# Designing a nanobody against an Asp23/Gls24 family protein

A phenylalanine on a helix of the target offers its flat, nonpolar ring to an approaching binder, with a strand and loop close by. The target is an Asp23/Gls24 family envelope stress response protein from Mycoplasmatota, possibly a single domain of it.

Target sequence: MEHVSVNTKMNFSFNVELKVIREAILSIQKKINTIKFDKNFLLLLNSPKTNVSISMNYKIKNIKDFAFETKRLIFLIEQKVFSLINTKPININLVFEGIINENQ

Starting nanobody: EVQLQESGGGLVQAGGSLRLSCAASGSLSNVIATGWYRQAPGKQREVVAVISSRGNTLYVDSVKGRFTISRDNAKNTVYLQMNSLKPEDTAVYYCNVTKAPRYFVEEWGKGTLVTVSS

All structures and outcomes here are a model's predictions, not laboratory measurements. Residues are numbered sequentially along each chain, without an antibody numbering scheme.

Initially, the binder's CDR1 loop rests on that phenylalanine, target F66. CDR2 lies along target I63 and V95 through I99, while CDR3 reaches target A67, T70 and K71. Every edit is to the binder, and each variant is compared with the best design so far, called the parent sequence.

## Y59F and F104R

Problem: What happens when Y59F removes a CDR2 hydroxyl and F104R puts a charge in CDR3?

Solution: The pair is computed to be unfavorable, and no reliable pose emerges. In the parent sequence, Y59 only grazes target I63, whereas F104 packs against target A67, T70 and K71. Trading that ring for a positive charge beside a lysine is the likelier problem, though neither edit is tested alone.

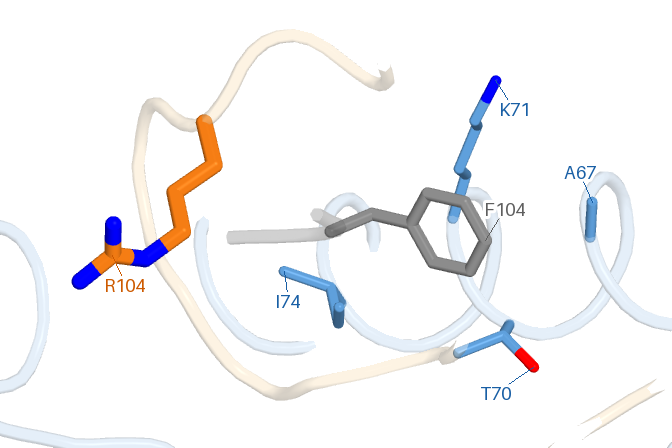
F104R laid onto the parent's pose near target A67, T70, K71 and I74, with the old side chain gray, the new one orange and target residues blue. Each close-up shows one of several predicted models, with close polar atoms joined by dashes; only those that persist from model to model count as bonds in the text.

## Y59K and Y103I

Problem: How does the binder fare with two tyrosines replaced, by Y59K in CDR2 and Y103I in CDR3?

Solution: This variant is computed to be strongly unfavorable, with no dependable placement on the target. Y59 merely brushes target I63, and Y103 does the same to target I74. Such faint contacts do not explain the result.

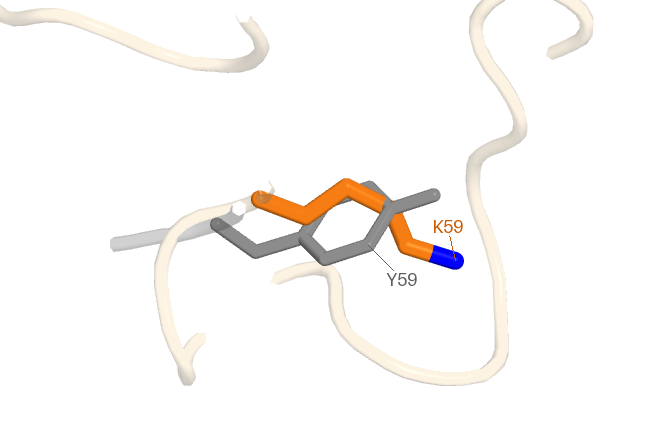
Y59K, with no target residue near enough to be drawn.

## I32F and S53V

Problem: What comes of adding nonpolar bulk through I32F in CDR1 and S53V in CDR2?

Solution: Together they are computed to be highly unfavorable, leaving the pose uncertain. The original I32 packs against target F66, while S53 hardly reaches target V95. A rigid ring may not fit where isoleucine does, but valine could also disturb CDR2.

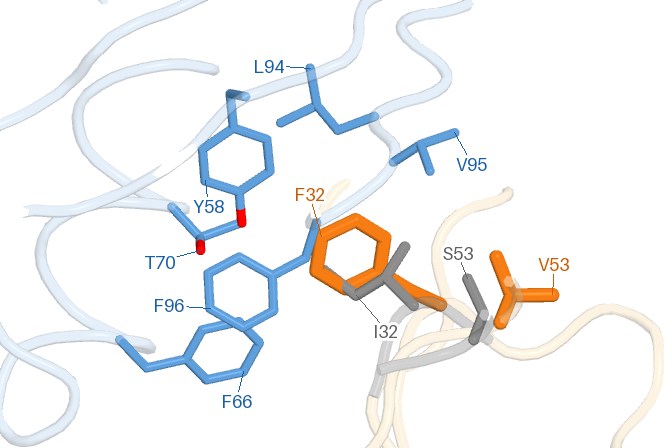
I32F and S53V with target Y58, F66, T70, L94, V95 and F96.

## L58F and K99R

Problem: What is the effect of L58F, an aromatic swap in CDR2, with K99R, which keeps a positive charge in CDR3?

Solution: The combination is computed to be strongly favorable and becomes the parent sequence. Like leucine before it, binder F58 packs against target I63, F96, G98 and I99, and its broader ring plausibly covers this nonpolar patch better. Neither lysine nor arginine at binder position 99 makes a lasting contact, although the edits' contributions cannot be separated.

Elsewhere, binder I32 gains packing on target L94, and F104 on target I74. Binder A100 leaves target L94, and N56 and R102 lose hydrogen bonds to the backbone of target E97 and I90, respectively.

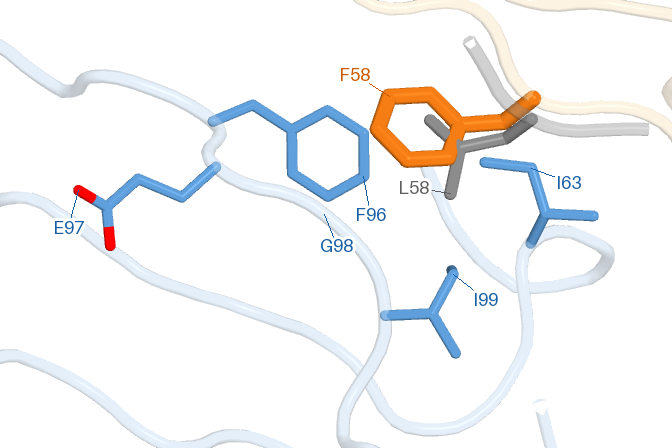
L58F beside target I63, F96, E97, G98 and I99.

## I32Y and P101H

Problem: How do aromatic rings fare when introduced by I32Y in CDR1 and P101H in CDR3?

Solution: They are computed to be very unfavorable, and the complex cannot be modelled with confidence. Binder I32 nestles among target Y58, F66 and L94, where tyrosine may be too large. P101 scarcely meets target N91, but replacing a proline could change the loop's shape.

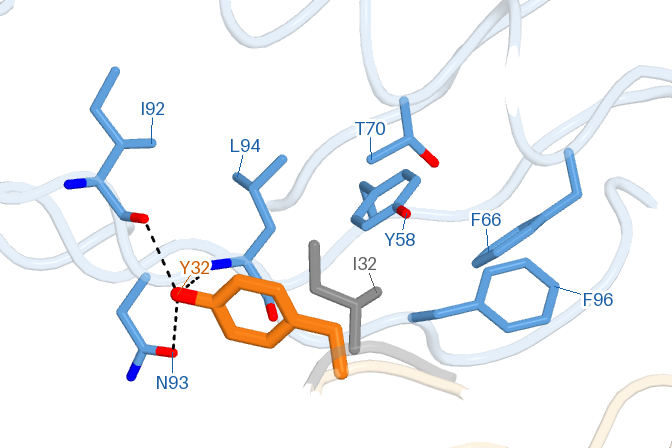
I32Y among target Y58, F66, T70, L94 and F96.

## N56R and F58K

Problem: What follows when N56R and F58K add positive charge to CDR2?

Solution: The change is computed to be strongly unfavorable, yielding no trustworthy pose. Arginine might seem to suit target E97, which N56 only skims. However, lysine replaces the ring covering target I63, F96, G98 and I99, and burying a charge there is probably costly.

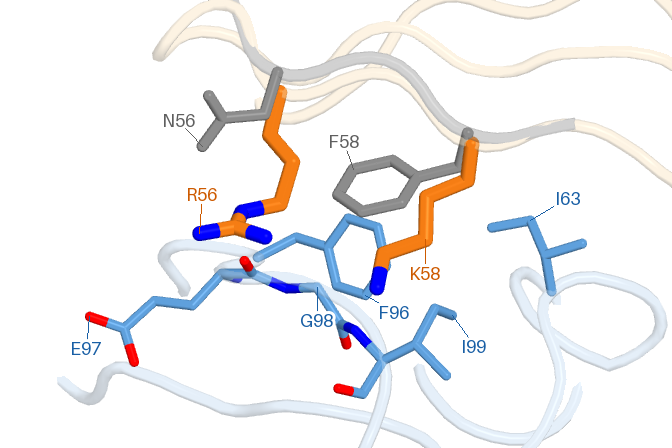
F58K and N56R laid onto the parent's pose by target I63, F96, E97, G98 and I99.

## I32T and F58H

Problem: What do the smaller, more polar side chains of I32T in CDR1 and F58H in CDR2 bring?

Solution: This pair is computed to be highly unfavorable, and its placement is unresolved. Threonine offers less nonpolar surface to target Y58, F66 and L94. Histidine keeps a ring but brings polar nitrogens to the patch around target I63 and F96. Either could undermine the packing.

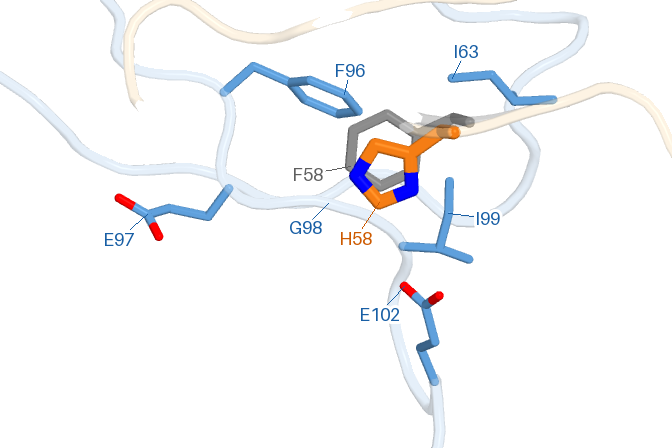
F58H near target I63, F96, E97, G98 and I99.

## R54K and Y59R

Problem: How does CDR2 respond to R54K together with Y59R?

Solution: The variant is computed to be about neutral, so the parent sequence stays. K54 packs on target V95 as arginine does, presumably through its hydrocarbon stem. R59, like tyrosine, only grazes target I63. Positive charge at position 59 is therefore unlikely to explain the earlier Y59K result by itself.

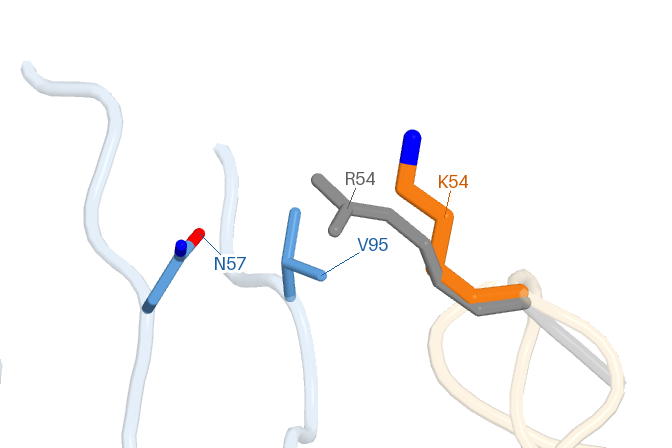
R54K next to target N57 and V95.

## F58L and T98R

Problem: What results from restoring CDR2's leucine with F58L while adding T98R in CDR3?

Solution: These edits are computed to be strongly unfavorable, and no convincing pose is found. Leucine already packs around target I63 and F96 in the starting design, so suspicion falls more on T98R. It puts a long, charged side chain where a compact threonine rests against target F66.

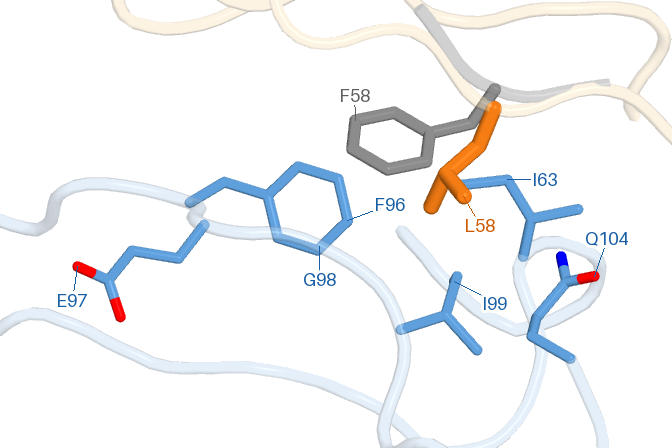
F58L laid onto the parent's pose near target I63, F96, G98 and I99.

## S52N and A100G

Problem: What happens when S52N enlarges a CDR2 residue and A100G trims one in CDR3?

Solution: The outcome is computed to be very unfavorable. N52 keeps serine's packing on target F96 and adds a hydrogen bond to its backbone. Binder P101 also gains packing on target N91 and a backbone hydrogen bond with target I92.

However, G100 loses alanine's light contact with target I74 and I92, and binder R54 leaves target V95. Lost packing and glycine's flexibility may outweigh the new bonds.

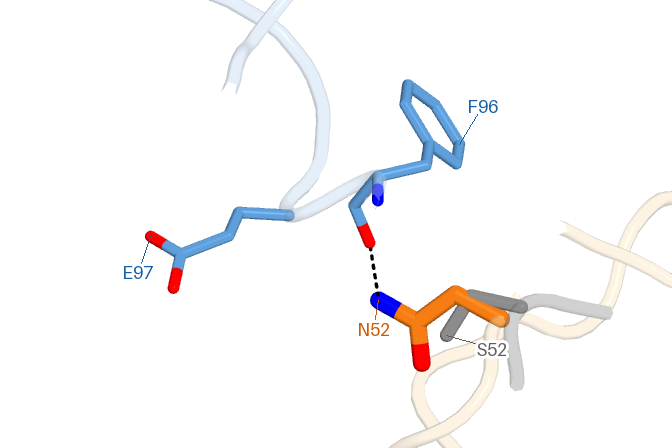
S52N alongside target F96 and E97.

## R54F and A100Y

Problem: What is the effect of aromatic residues from R54F in CDR2 and A100Y in CDR3?

Solution: Jointly they are computed to be strongly unfavorable, without a settled pose. R54 lies against target V95, where a rigid ring may suit less well than a flexible, charged chain. A100 only just reaches target I74 and I92. This variant alone cannot assign blame.

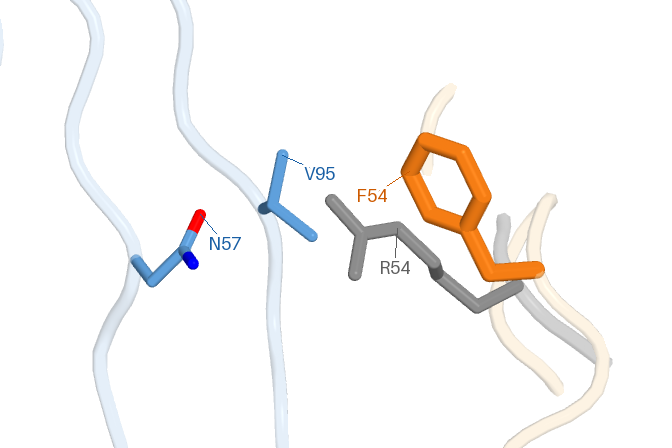
R54F laid onto the parent's pose beside target N57 and V95.

## P101T and F104I

Problem: How does CDR3 take two branched side chains, from P101T and F104I?

Solution: The variant is computed to be highly unfavorable. Where proline only brushes target N91, T101 forms a backbone hydrogen bond with target I92. I104 retains phenylalanine's contacts with target T70, K71 and I74, and binder E106 gains a salt bridge to target K71. These contacts do not explain the decline, though losing proline's rigidity or the ring's breadth might.

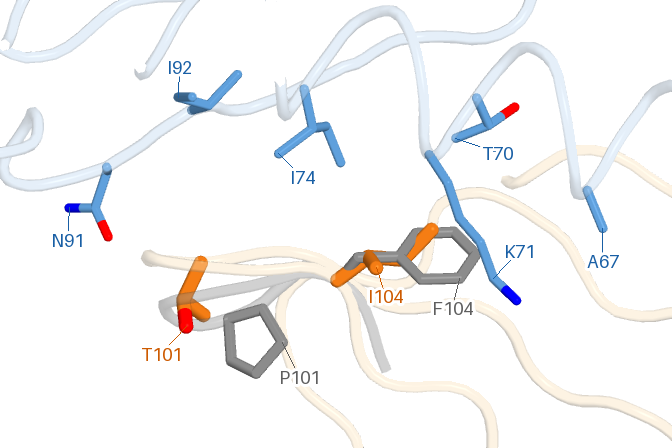
F104I and P101T with target A67, T70, K71, I74, N91 and I92.

## F58D

Problem: What does a negative charge in CDR2, from F58D alone, do?

Solution: This single edit is computed to be strongly unfavorable and leaves no credible pose. The phenylalanine's packing on target I63, F96, G98 and I99 is hard to replace with a short carboxylate that prefers water. Here the cost belongs to position 58 alone.

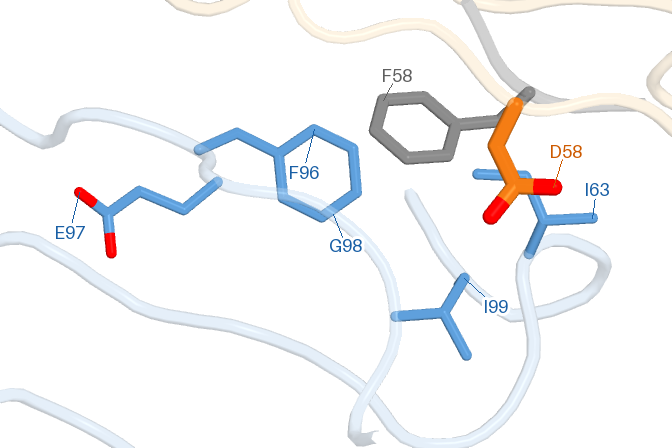
F58D by target I63, F96, E97, G98 and I99.

## N56K and A100Y

Problem: What comes of pairing N56K in CDR2 with A100Y in CDR3?

Solution: The pairing is computed to be favorable and is carried forward as the parent sequence. K56, like asparagine, only skims target E97. Y100 goes well beyond alanine's light touch, packing on target I74, E78, N91 and I92 and hydrogen bonding to E78. Meanwhile, binder I32 trades target F66 for T70, and binder F58 loses target I99.

Tyrosine's ring and hydroxyl probably drive the gain, though the edit is not isolated. Its fit here points to R54F as the trouble in the earlier pairing.

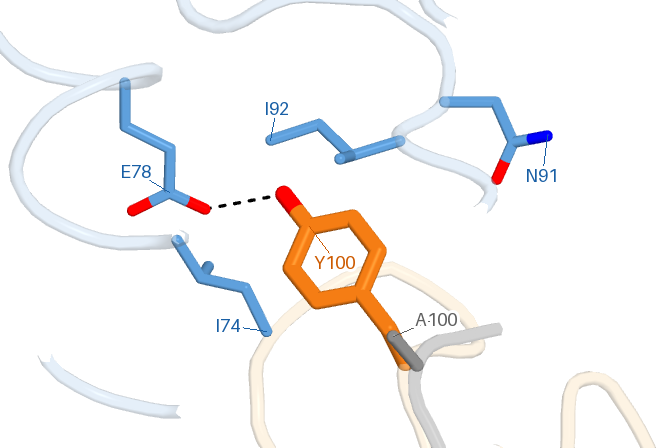
A100Y with target I74, E78, N91 and I92.

## T98V

Problem: What happens when T98V exchanges a hydroxyl for a methyl group in CDR3?

Solution: On its own, this edit is computed to be favorable, and it joins the parent sequence. Both side chains pack against target F66 and have similar shapes, so valine's fully nonpolar surface likely suits the ring better. The gain comes even though binder F104 loses its packing on target T70.

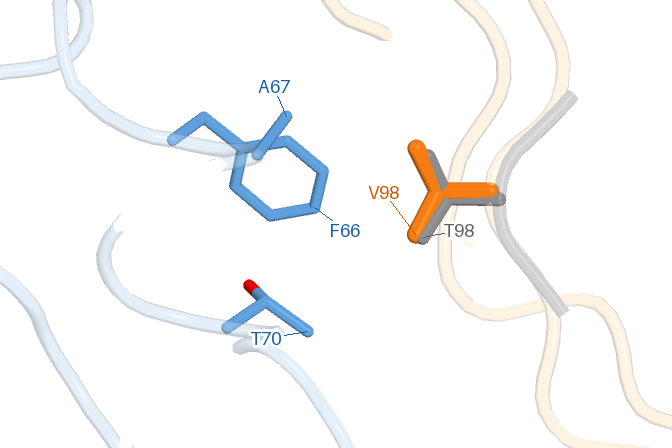
T98V near target F66, A67 and T70.

## Y103R

Problem: How does the binder respond when Y103R replaces a CDR3 ring with a charge?

Solution: The edit is computed to make little difference and is not kept. Tyrosine and arginine alike barely reach target K88, consistent with a peripheral position. Binder Y100 picks up packing on target N91 without an overall benefit.

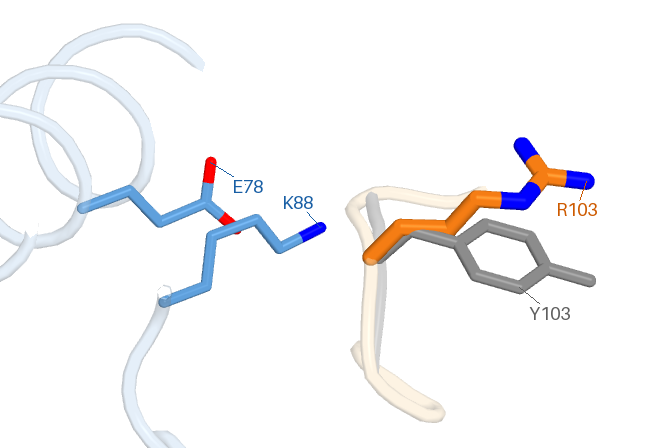
Y103R beside target E78 and K88.

## V98Y and R102W

Problem: What do the large rings of V98Y and R102W bring to CDR3?

Solution: They are computed to be strongly unfavorable. Y98 adds target A67 to valine's contact with F66. W102 packs on target I90, but R102's hydrogen bonds to target K88 and the I90 backbone disappear. Binder V50 gains packing on target F66, Y100 on target N91, and E106 forms a salt bridge with target K71. Crowding near F66 or the lost hydrogen bonds may outweigh these additions.

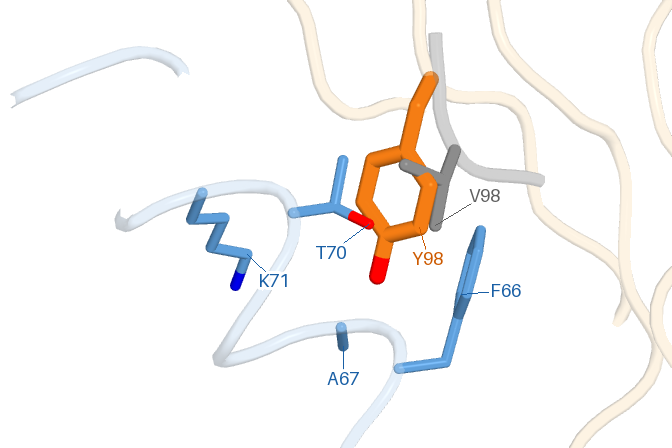
V98Y against target F66, A67, T70 and K71.

## What this target wants from a binder

The best design carries N56K, L58F, T98V, K99R and A100Y. It is computed to be much more favorable than the start, with a confidently predicted interface.

Final sequence: EVQLQESGGGLVQAGGSLRLSCAASGSLSNVIATGWYRQAPGKQREVVAVISSRGKTFYVDSVKGRFTISRDNAKNTVYLQMNSLKPEDTAVYYCNVVRYPRYFVEEWGKGTLVTVSS

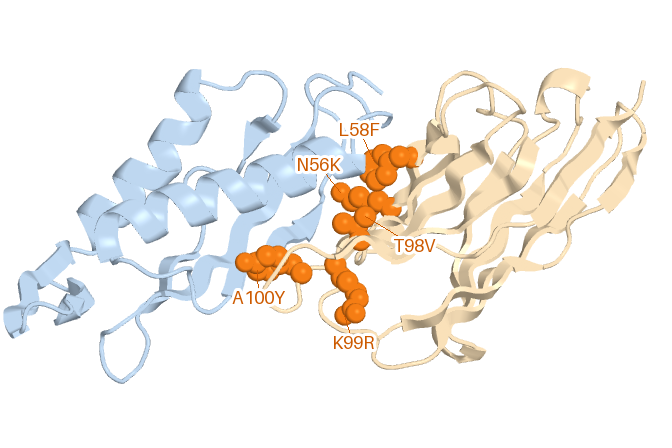
The final complex, with the target pale blue, the binder pale orange and side chains that differ from the start as orange spheres.

The predictions favor nonpolar packing matched to the available space. Binder position 58 does best with phenylalanine, covering target I63, F96, G98 and I99. Position 98 favors a compact valine against target F66, which binder A33 also touches. At position 100, tyrosine packs on target I74 and I92 while its hydroxyl can reach E78.

Around these, the predictions favor keeping binder I32 against target L94, F104 against target K71 and I74, and R102 hydrogen bonded to target K88 and I90. Arginine or lysine at binder position 54 suits target V95, while peripheral positions 59 and 103 can accept arginine.

Avoid charge at binder position 58. On the weaker evidence of paired edits, also avoid bulky residues at 98, rings at 32 and 54, and replacing P101. Extra hydrogen bonds or salt bridges alone do not ensure better predicted binding.